# Side-chain swaps in a nanobody against a Clostridium DUF6514 family protein

The target was a DUF6514 family protein from Clostridium.

Target sequence: MVIETLKCNCNNDGENLEYIYRLVQRDLRMDNNGESFCIKAYGIEVESKVRDNEKNVQAFKEEIKYITPYKYKGSQLLHMLEKNMVSPVHLIDVAEEVVEEYYKDFDKELYAQFEKITV

Starting nanobody, numbered sequentially along the chain: QVQLQESGGGLVQAGGSLRLSCAASGNTSHIFFTGWYRQAPGKEREFVAGIFFSIINYADSVKGRFTISRDNAKNTVYLQMNSLKPEDTAVYYCAAANGIRDSDYWGQGTQVTVSS

Folding the sequences together gives this model.
């Protein structure tokens, strides 16, 4: 489910490009032996389109499906990517350190859920 | 791309122990799940043990006998198998999942044979 969309126009190598940045909410789920674990996760999709009056067919898209369990952290990263006009080809490289740090929040959120269920 | 390489399988007598290793290489960022599955001849592949972020789960059939652990510095997940039984005989597969395009990765498998 798309929660937030940002757009920017940029010129890259003489082409007019539109970058579209989407914050996407998903369920991250693991099932085993009748047990299931489900946590909300926010991801980011970046799409580039070549835009002119005659509509071109070239589009390129990249995504990171599961970044953080927290909407506000996902939104902060989304705005940083848009502010810096990060292209789909650079999404993973630019976001890697932030996403690696944000993954620690999944541990904290999942542990809190397990404390309520198993203790 | 992530590549998974299992090692540590072999032949062991019932009551014995084996330690399986799964080394991950390539782009290992964003892996949120690593685990072990097994498939005996004529049976469906079944879950054995896994690490979901930091949460560890075991199949009921191996609880108390098998222990999964992770060494993040080596990008390696281990399965310590103790008190092995003939019914543990199977090909053991390492599996991983990451958050980029919801991709799953599988190793080639390692044979574990437990003789009575």
């Amino acid at each position: 489910m798309v929660i937030e969309t940002l757009k920017c126009n940029c010129n890259n190598d003489g082409e007019n490009l539109e970058y579209i940045y989407r914050l996407v909410q998903r369920d991250l789920r693991m099932d085993n032996n009748g047990e299931s674990f489900c946590i909300k996760a926010y991801g980011i999709e970046v799409e580039s389109k070549v835009r002119d009056n005659e509509k071109n067919v070239q589009a390129f898209k990249e995504e990171i499906k599961y970044i953080t369990p927290y909407k506000y952290k996902g939104s902060q990263l989304l705005h940083m990517l848009e502010k810096n006009m990060v292209s789909p080809v650079h999404l993973i490289d630019v976001a890697e350190e932030v996403v690696e740090e944000y993954y620690k929040d999944f541990d904290k959120e999942l542990y809190a859920q397990f404390e309520k269920i198993t203790v | 791309q992530v590549q998974l390489q299992e090692s540590g399988g072999g032949l062991v007598q019932a009551g014995g122990s084996l330690r399986l290793s799964c080394a991950a290489s390539g782009n290992t960022s964003h892996i949120f799940f690593t685990g072990w599955y097994r498939q005996a001849p004529g049976k469906e592949r079944e879950f054995v043990a896994g690490i979901f972020f930091s949460i560890i789960n075991y199949a009921d059939s191996v609880k108390g006998r098998f222990t999964i652990s992770r060494d993040n510095a080596k990008n390696t997940v281990y399965l310590q198998m103790n008190s092995l039984k003939p019914e543990d005989t199977a090909v053991y597969y390492c599996a991983a999942a990451n958050g980029i395009r919801d991709s799953d990765y599988w190793g080639q498998g390692t044979q574990v044979t437990v003789s009575s």

All structures and binding outcomes described here were predicted by computation, and none was measured.

## 1. Phenylalanine 33 to proline

Swapping phenylalanine 33 to proline in the nanobody's CDR1 loop lowered predicted affinity sharply. Phe33 had made no consistent contact with the target, yet the new design could not be placed reliably, so lost contacts did not explain the result. Proline restricts the backbone and may have distorted the loop. The starting nanobody remained the best design so far.

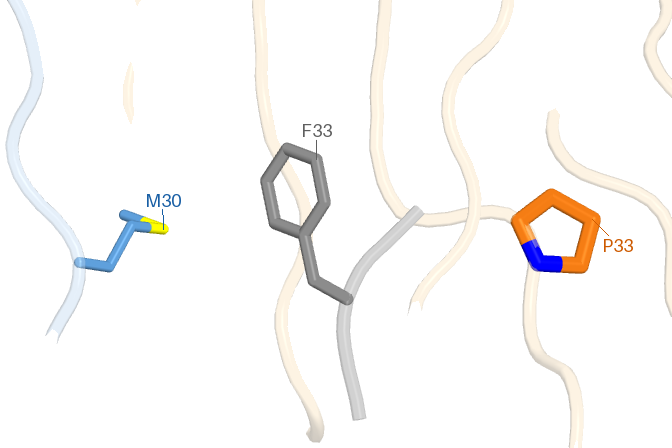
Phenylalanine 33 (gray) to proline (orange), overlaid on the earlier design's pose, with target Met30 in blue. These views use one predicted model apiece and draw its polar contacts as dashes; the description keeps to bonds found in a majority of the models.

## 2. Phenylalanine 53 to valine

In CDR2, changing phenylalanine 53 to valine was predicted to be strongly deleterious. The ring had nestled among target Leu28, Tyr103, Phe106 and Leu110, a hydrophobic patch formed by a strand and a helix. With valine, no dependable binding arrangement emerged, possibly because the short side chain could not fill that space. Phe53 stayed.

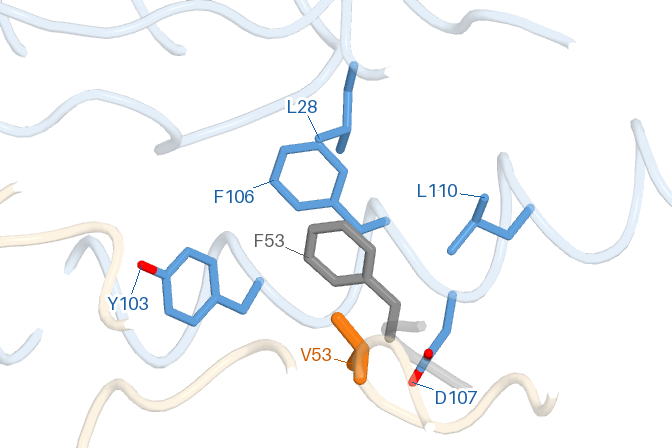
Phenylalanine 53 to valine, with target Leu28, Tyr103, Phe106 and Leu110.

## 3. Aspartate 104 to lysine

Predicted affinity rose when aspartate 104 was changed to lysine in CDR3. Neither residue touched the target consistently, so direct contacts offered no explanation. Reversing the charge may have suited a binding site rich in acidic residues, including target Glu62, Glu63 and Glu96. This became the best design so far, and Lys104 was carried forward.

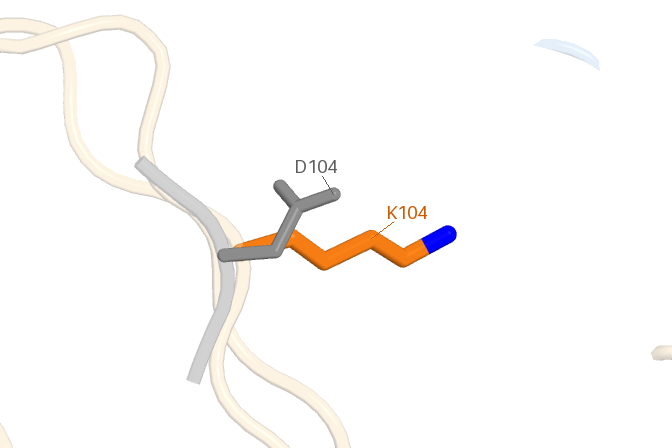
Aspartate 104 to lysine, with no target residue near enough to be shown.

## 4. Phenylalanine 52 to methionine

The CDR2 swap of phenylalanine 52 to methionine gave a much lower predicted affinity. Phe52 had rested against target Leu28, Met30 and Leu110, and with methionine the nanobody's placement became uncertain. Methionine is hydrophobic too, but its flexible chain was probably a poor substitute for a flat, rigid ring. The swap was dropped.

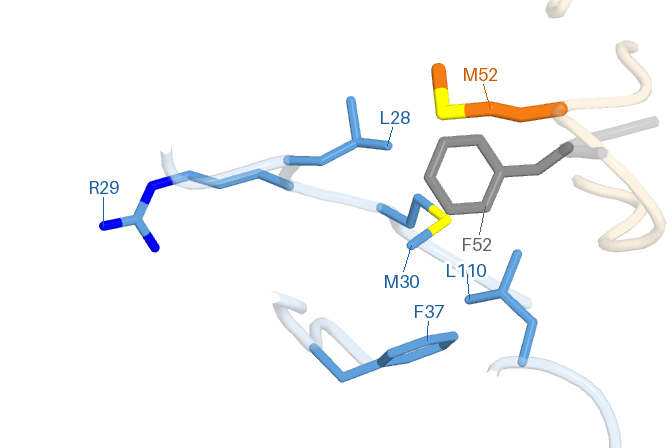
Phenylalanine 52 to methionine, with target residues including Leu28, Met30 and Leu110.

## 5. Phenylalanine 53 to leucine

Changing phenylalanine 53 to leucine in CDR2 was predicted to impair binding severely. The ring's contacts with target Leu28, Tyr103, Phe106 and Leu110 gave way to a complex too uncertain to interpret. Leucine is larger than valine and still did not suffice, suggesting that this patch needed shape as well as hydrophobicity. Phe53 was kept.

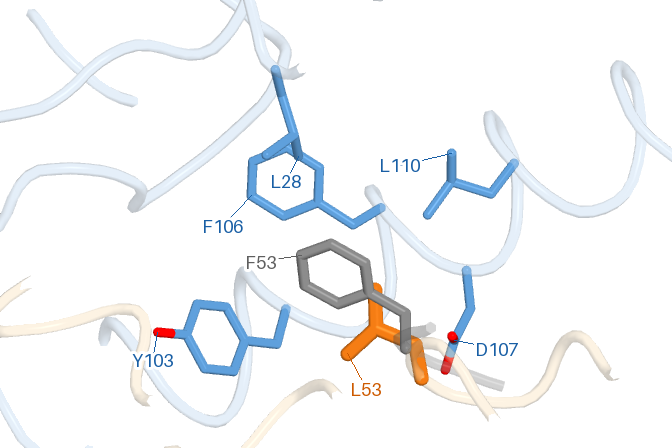
Phenylalanine 53 to leucine, beside target Leu28, Tyr103, Phe106 and Leu110.

## 6. Phenylalanine 32 to valine

With phenylalanine 32 swapped to valine in CDR1, predicted affinity fell steeply. Phe32 had lain against target Leu28 and Tyr66, whereas the valine design had no well-defined position on the target. Valine probably lacked the reach to bridge those two residues, one on a strand and the other in a loop. The best design so far was unchanged.

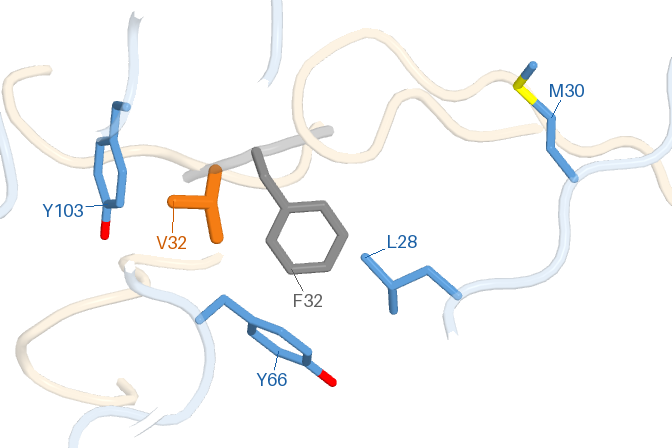
Phenylalanine 32 to valine, with target Leu28, Met30, Tyr66 and Tyr103.

## 7. Phenylalanine 52 to isoleucine and phenylalanine 53 to leucine

Two CDR2 swaps, phenylalanine 52 to isoleucine and phenylalanine 53 to leucine, were together predicted to be highly deleterious. The adjacent rings had covered target Leu28, Met30, Tyr103, Phe106 and Leu110, and no trustworthy complex was obtained without them. Leu53 alone had already caused a large drop, so the effect of Ile52 could not be separated out. Neither swap was retained.

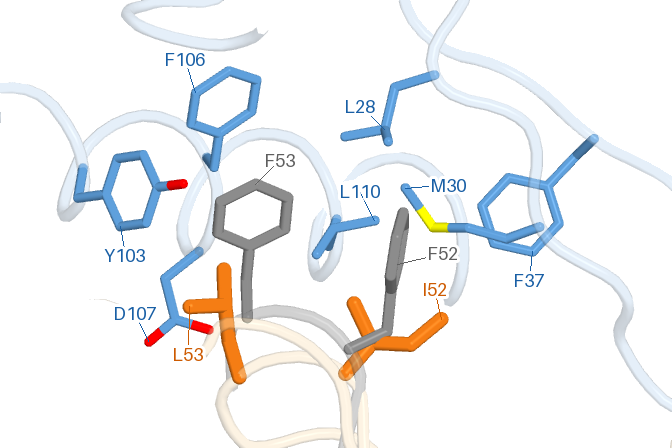
Phenylalanine 52 to isoleucine and phenylalanine 53 to leucine, with target Leu28, Met30, Tyr103, Phe106 and Leu110.

## 8. Serine 29 to threonine

Changing serine 29 to threonine in CDR1 was predicted to be neutral. In the best design so far, Ser29 sat against target Glu96 and formed a hydrogen bond with it, but Thr29 only grazed that residue. Elsewhere, backbone hydrogen bonds appeared from nanobody Gly99 to target Tyr66 and from nanobody Ile100 to target Lys65. The gains and losses may have cancelled, and Ser29 stayed.

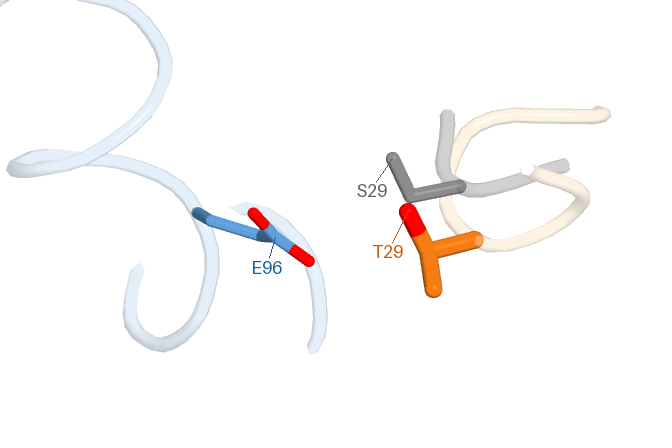
Serine 29 to threonine, next to target Glu96.

## 9. Isoleucine 100 to valine

Predicted affinity stayed about the same after isoleucine 100 was swapped to valine in CDR3. Both side chains leaned on Ile92, in a target helix. Valine is one carbon smaller but similarly branched, and apparently preserved the useful part of this hydrophobic contact. The best design so far kept Ile100.

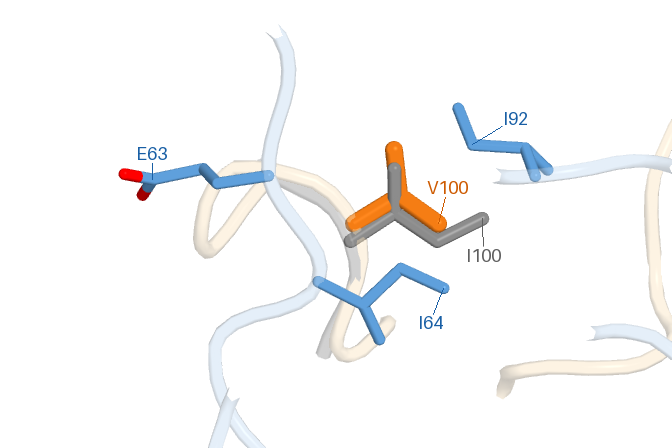
Isoleucine 100 to valine, with target Glu63, Ile64 and Ile92.

## 10. Phenylalanine 53 to tyrosine

The design changing phenylalanine 53 to tyrosine in CDR2 had far lower predicted affinity. Although the ring was preserved, the nanobody no longer settled convincingly on the target. The space among target Leu28, Tyr103, Phe106 and Leu110 may have lacked room or a hydrogen-bond partner for the added hydroxyl. Alongside the valine and leucine results, this suggested a close fit to phenylalanine, which was retained.

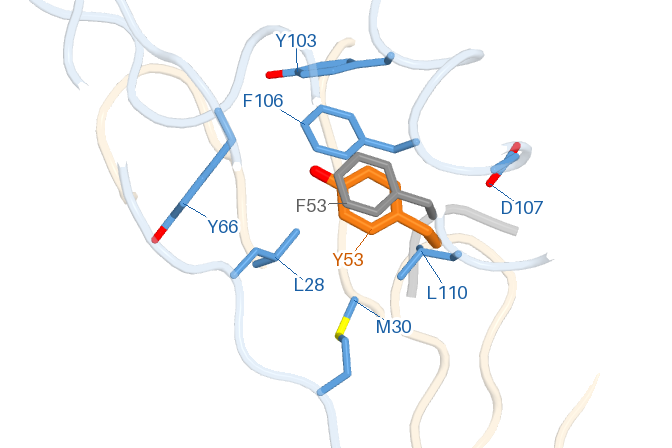
Phenylalanine 53 to tyrosine, among target residues including Leu28, Tyr103, Phe106 and Leu110.

## 11. Serine 54 to glutamate and arginine 101 to glycine

Combining serine 54 to glutamate in CDR2 with arginine 101 to glycine in CDR3 was predicted to impair binding greatly. Ser54 had hydrogen-bonded to target Asp107 through both backbone and side chain, while Arg101 had formed a salt bridge with target Glu62. The new design could not be positioned with any certainty. Placing a larger, acidic residue by Asp107, removing the salt bridge, or both could have been responsible. The pair was discarded.

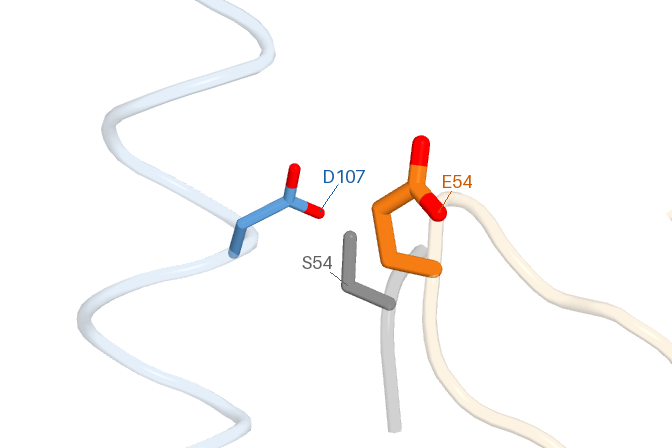
Serine 54 to glutamate, with target Asp107.

## 12. Phenylalanine 52 to valine and isoleucine 100 to threonine

Swapping phenylalanine 52 to valine in CDR2 and isoleucine 100 to threonine in CDR3 lowered predicted affinity. Where Phe52 had pressed against target Leu28, Met30 and Leu110, Val52 merely brushed Met30, Asp107 and Leu110. Thr100 still met target Ile92.

The nanobody also shifted, so that its Phe32 reached target Tyr103 and its framework residue Phe47 left target Asn32. Looser packing at position 52 was a plausible cause of the decline, though the more polar Thr100 could have contributed. Neither swap went forward.

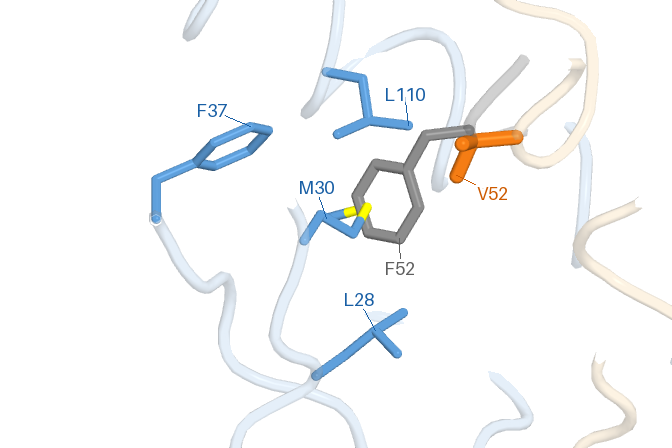
Phenylalanine 52 to valine, with target Leu28, Met30, Phe37 and Leu110.

## 13. Phenylalanine 32 to isoleucine

In CDR1, phenylalanine 32 to isoleucine was predicted to be deleterious. The side chain gave up target Leu28 and Tyr66 and settled against target Tyr103. This alternative contact may explain why the penalty was milder than with the smaller valine, but it apparently did not make up for the ring. Phe32 remained in place.

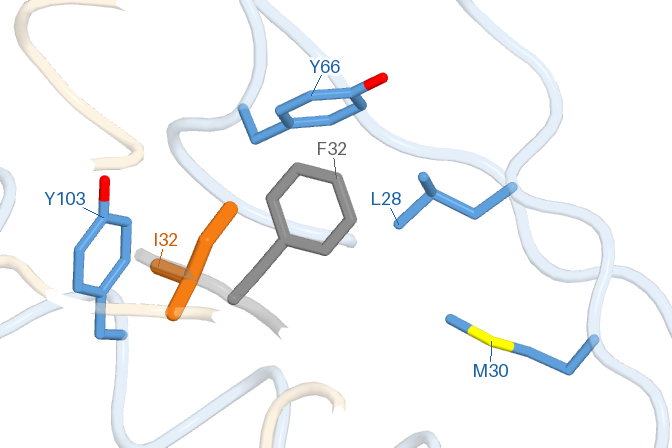
Phenylalanine 32 to isoleucine, beside target Leu28, Met30, Tyr66 and Tyr103.

## 14. Phenylalanine 32 to serine

A large fall in predicted affinity followed the swap of phenylalanine 32 to serine in CDR1. No clear binding geometry remained. Small, polar serine offered little to replace the ring's packing against target Leu28 and Tyr66, adding to the evidence that this position needed a broad side chain. The swap was not kept.

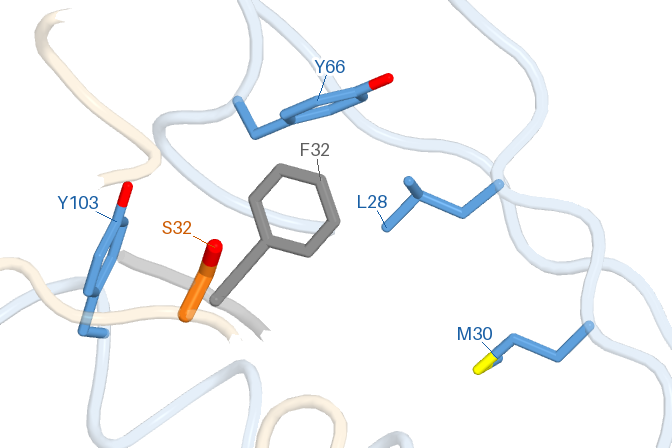
Phenylalanine 32 to serine, with target Leu28, Met30, Tyr66 and Tyr103.

## 15. Serine 54 to aspartate

Predicted affinity was lower with serine 54 changed to aspartate in CDR2. Asp54 lay against target Asp107 and kept the backbone hydrogen bond, but the side-chain bond was replaced by a close approach of two negative charges, which probably repelled each other.

Other contacts moved too. Nanobody Phe52 lost target Leu28 and Leu110, and nanobody Phe47 lost target Asn32. Nanobody Tyr37 gained a hydrogen bond to target Asp31, while nanobody Ile55 and Asn57 reached target Asp107 and Phe114, respectively. These gains apparently did not compensate, and Ser54 stayed.

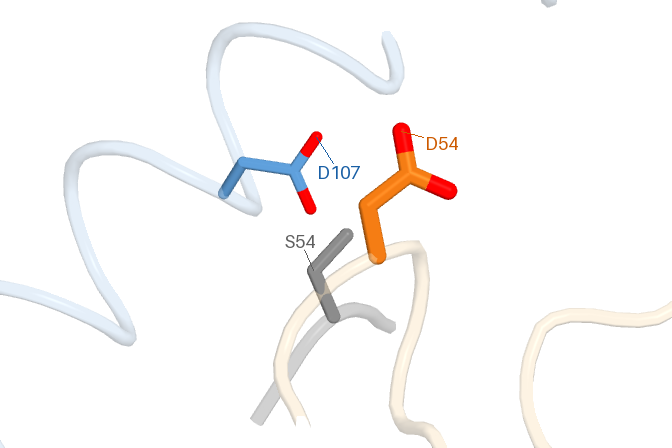
Serine 54 to aspartate, next to target Asp107.

## 16. Phenylalanine 53 to tyrosine and serine 54 to asparagine

Pairing phenylalanine 53 to tyrosine with serine 54 to asparagine in CDR2 was predicted to be strongly deleterious. The original residues had engaged the target's hydrophobic patch and its Asp107, but the new complex was too poorly defined to assign contacts. Because Tyr53 alone had been very costly, this design revealed little about Asn54. Both swaps were dropped.

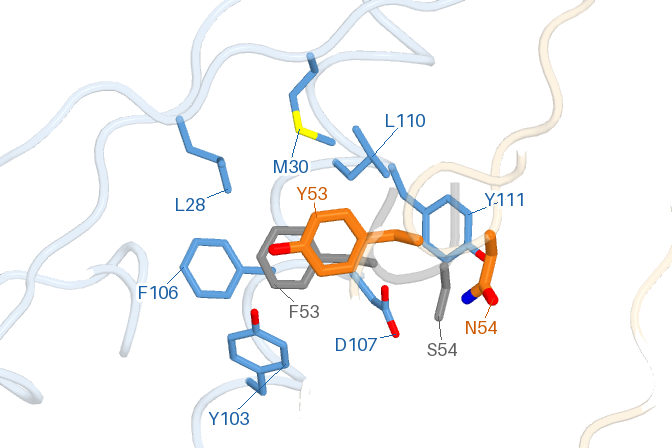
Phenylalanine 53 to tyrosine and serine 54 to asparagine, with target residues including Leu28, Tyr103, Phe106 and Asp107.

## 17. Phenylalanine 32 to tyrosine and phenylalanine 52 to tyrosine

Together, phenylalanine 32 to tyrosine in CDR1 and phenylalanine 52 to tyrosine in CDR2 were predicted to improve binding. Tyr32 preserved the contacts with target Leu28 and Tyr66. Tyr52 stayed against target Met30, gave up Leu28 and Leu110, and formed a hydrogen bond to the backbone of target Asp31.

Asp31 also gained a hydrogen bond from nanobody Tyr37 and another, to its backbone, from nanobody Asn57. Nanobody Phe47 moved from target Asn32 to Asp31, while nanobody Asp102 lost contact with target Lys65. Keeping both rings while adding polar bonds around Asp31 probably helped, though neither swap was tested alone. Both joined Lys104 in the best design so far.

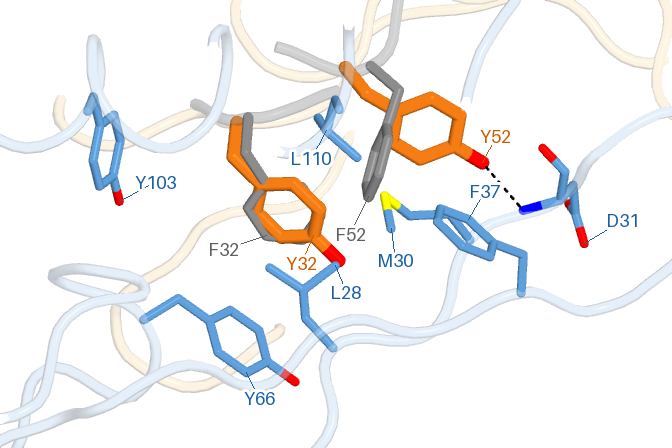
Phenylalanine 32 to tyrosine and phenylalanine 52 to tyrosine, with target residues including Leu28, Met30, Asp31 and Tyr66.

## 18. Isoleucine 55 to threonine

The CDR2 swap of isoleucine 55 to threonine was predicted to be beneficial. Thr55 kept isoleucine's contacts with target Leu110 and Phe114 and added backbone and side-chain hydrogen bonds to target Asp107. Threonine carries both a methyl group and a hydroxyl, which likely suited this boundary between hydrophobic and acidic surface. This became the best design so far.

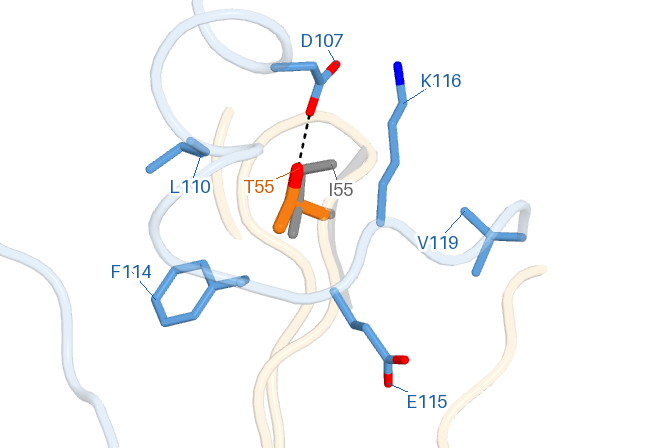
Isoleucine 55 to threonine, with target residues including Asp107, Leu110 and Phe114.

## 19. Serine 54 to arginine

When serine 54 was changed to arginine in CDR2, predicted affinity fell sharply. Ser54 had been hydrogen-bonded to target Asp107, and although arginine can pair with aspartate, no credible complex emerged. Since both acidic and basic replacements had fared poorly, serine's small size and bonding geometry probably mattered more than charge. Ser54 was retained.

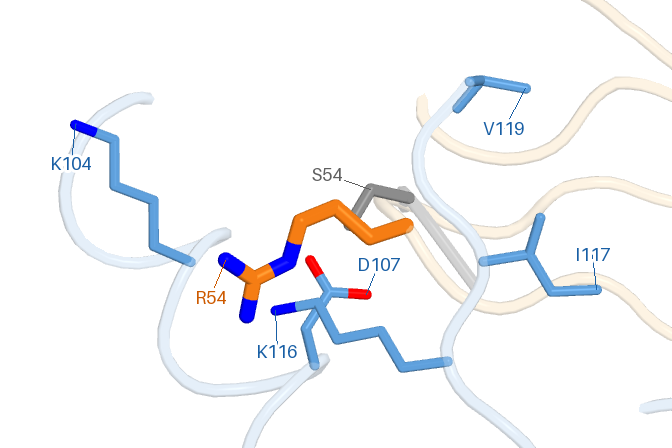
Serine 54 to arginine, overlaid on the earlier design's pose, with target residues including Lys104, Asp107 and Lys116.

## The best design overall

Design 18 was the best overall, with far higher predicted affinity than the starting nanobody and a confidently modelled interface. It carried phenylalanine 32 to tyrosine, phenylalanine 52 to tyrosine, isoleucine 55 to threonine and aspartate 104 to lysine.

Final sequence: QVQLQESGGGLVQAGGSLRLSCAASGNTSHIYFTGWYRQAPGKEREFVAGIYFSTINYADSVKGRFTISRDNAKNTVYLQMNSLKPEDTAVYYCAAANGIRDSKYWGQGTQVTVSS

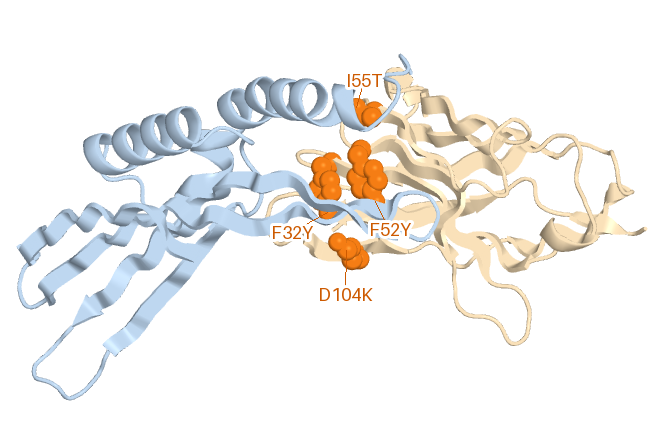
The whole final complex, with the target in pale blue, the nanobody in pale orange and the side chains that differ from the start as orange spheres.

## What this target wants from a binder

The predictions favored an aromatic core at nanobody positions 32, 52 and 53. Position 53 needed phenylalanine against target Leu28, Tyr103 and Phe106, and even tyrosine was strongly disfavored. Positions 32 and 52 did best as a pair of tyrosines, the first spanning target Leu28 and Tyr66, the second lying against target Met30 and bonding to the Asp31 backbone.

Beside that core, the predictions favored small hydroxyl-bearing residues facing target Asp107: serine at 54 and threonine at 55, the latter also meeting target Leu110 and Phe114. In the final model, CDR3 supplied backbone hydrogen bonds to target Lys65 and Tyr66 and a salt bridge from Arg101 to target Glu62, though their individual worth was not isolated. Isoleucine and valine served about equally at position 100, and lysine was preferred to aspartate at 104 despite making no lasting contact.

The swaps to avoid, according to these predictions, were non-aromatic residues at 32, 52 or 53, tyrosine at 53, a charged residue of either sign at 54, and proline at 33.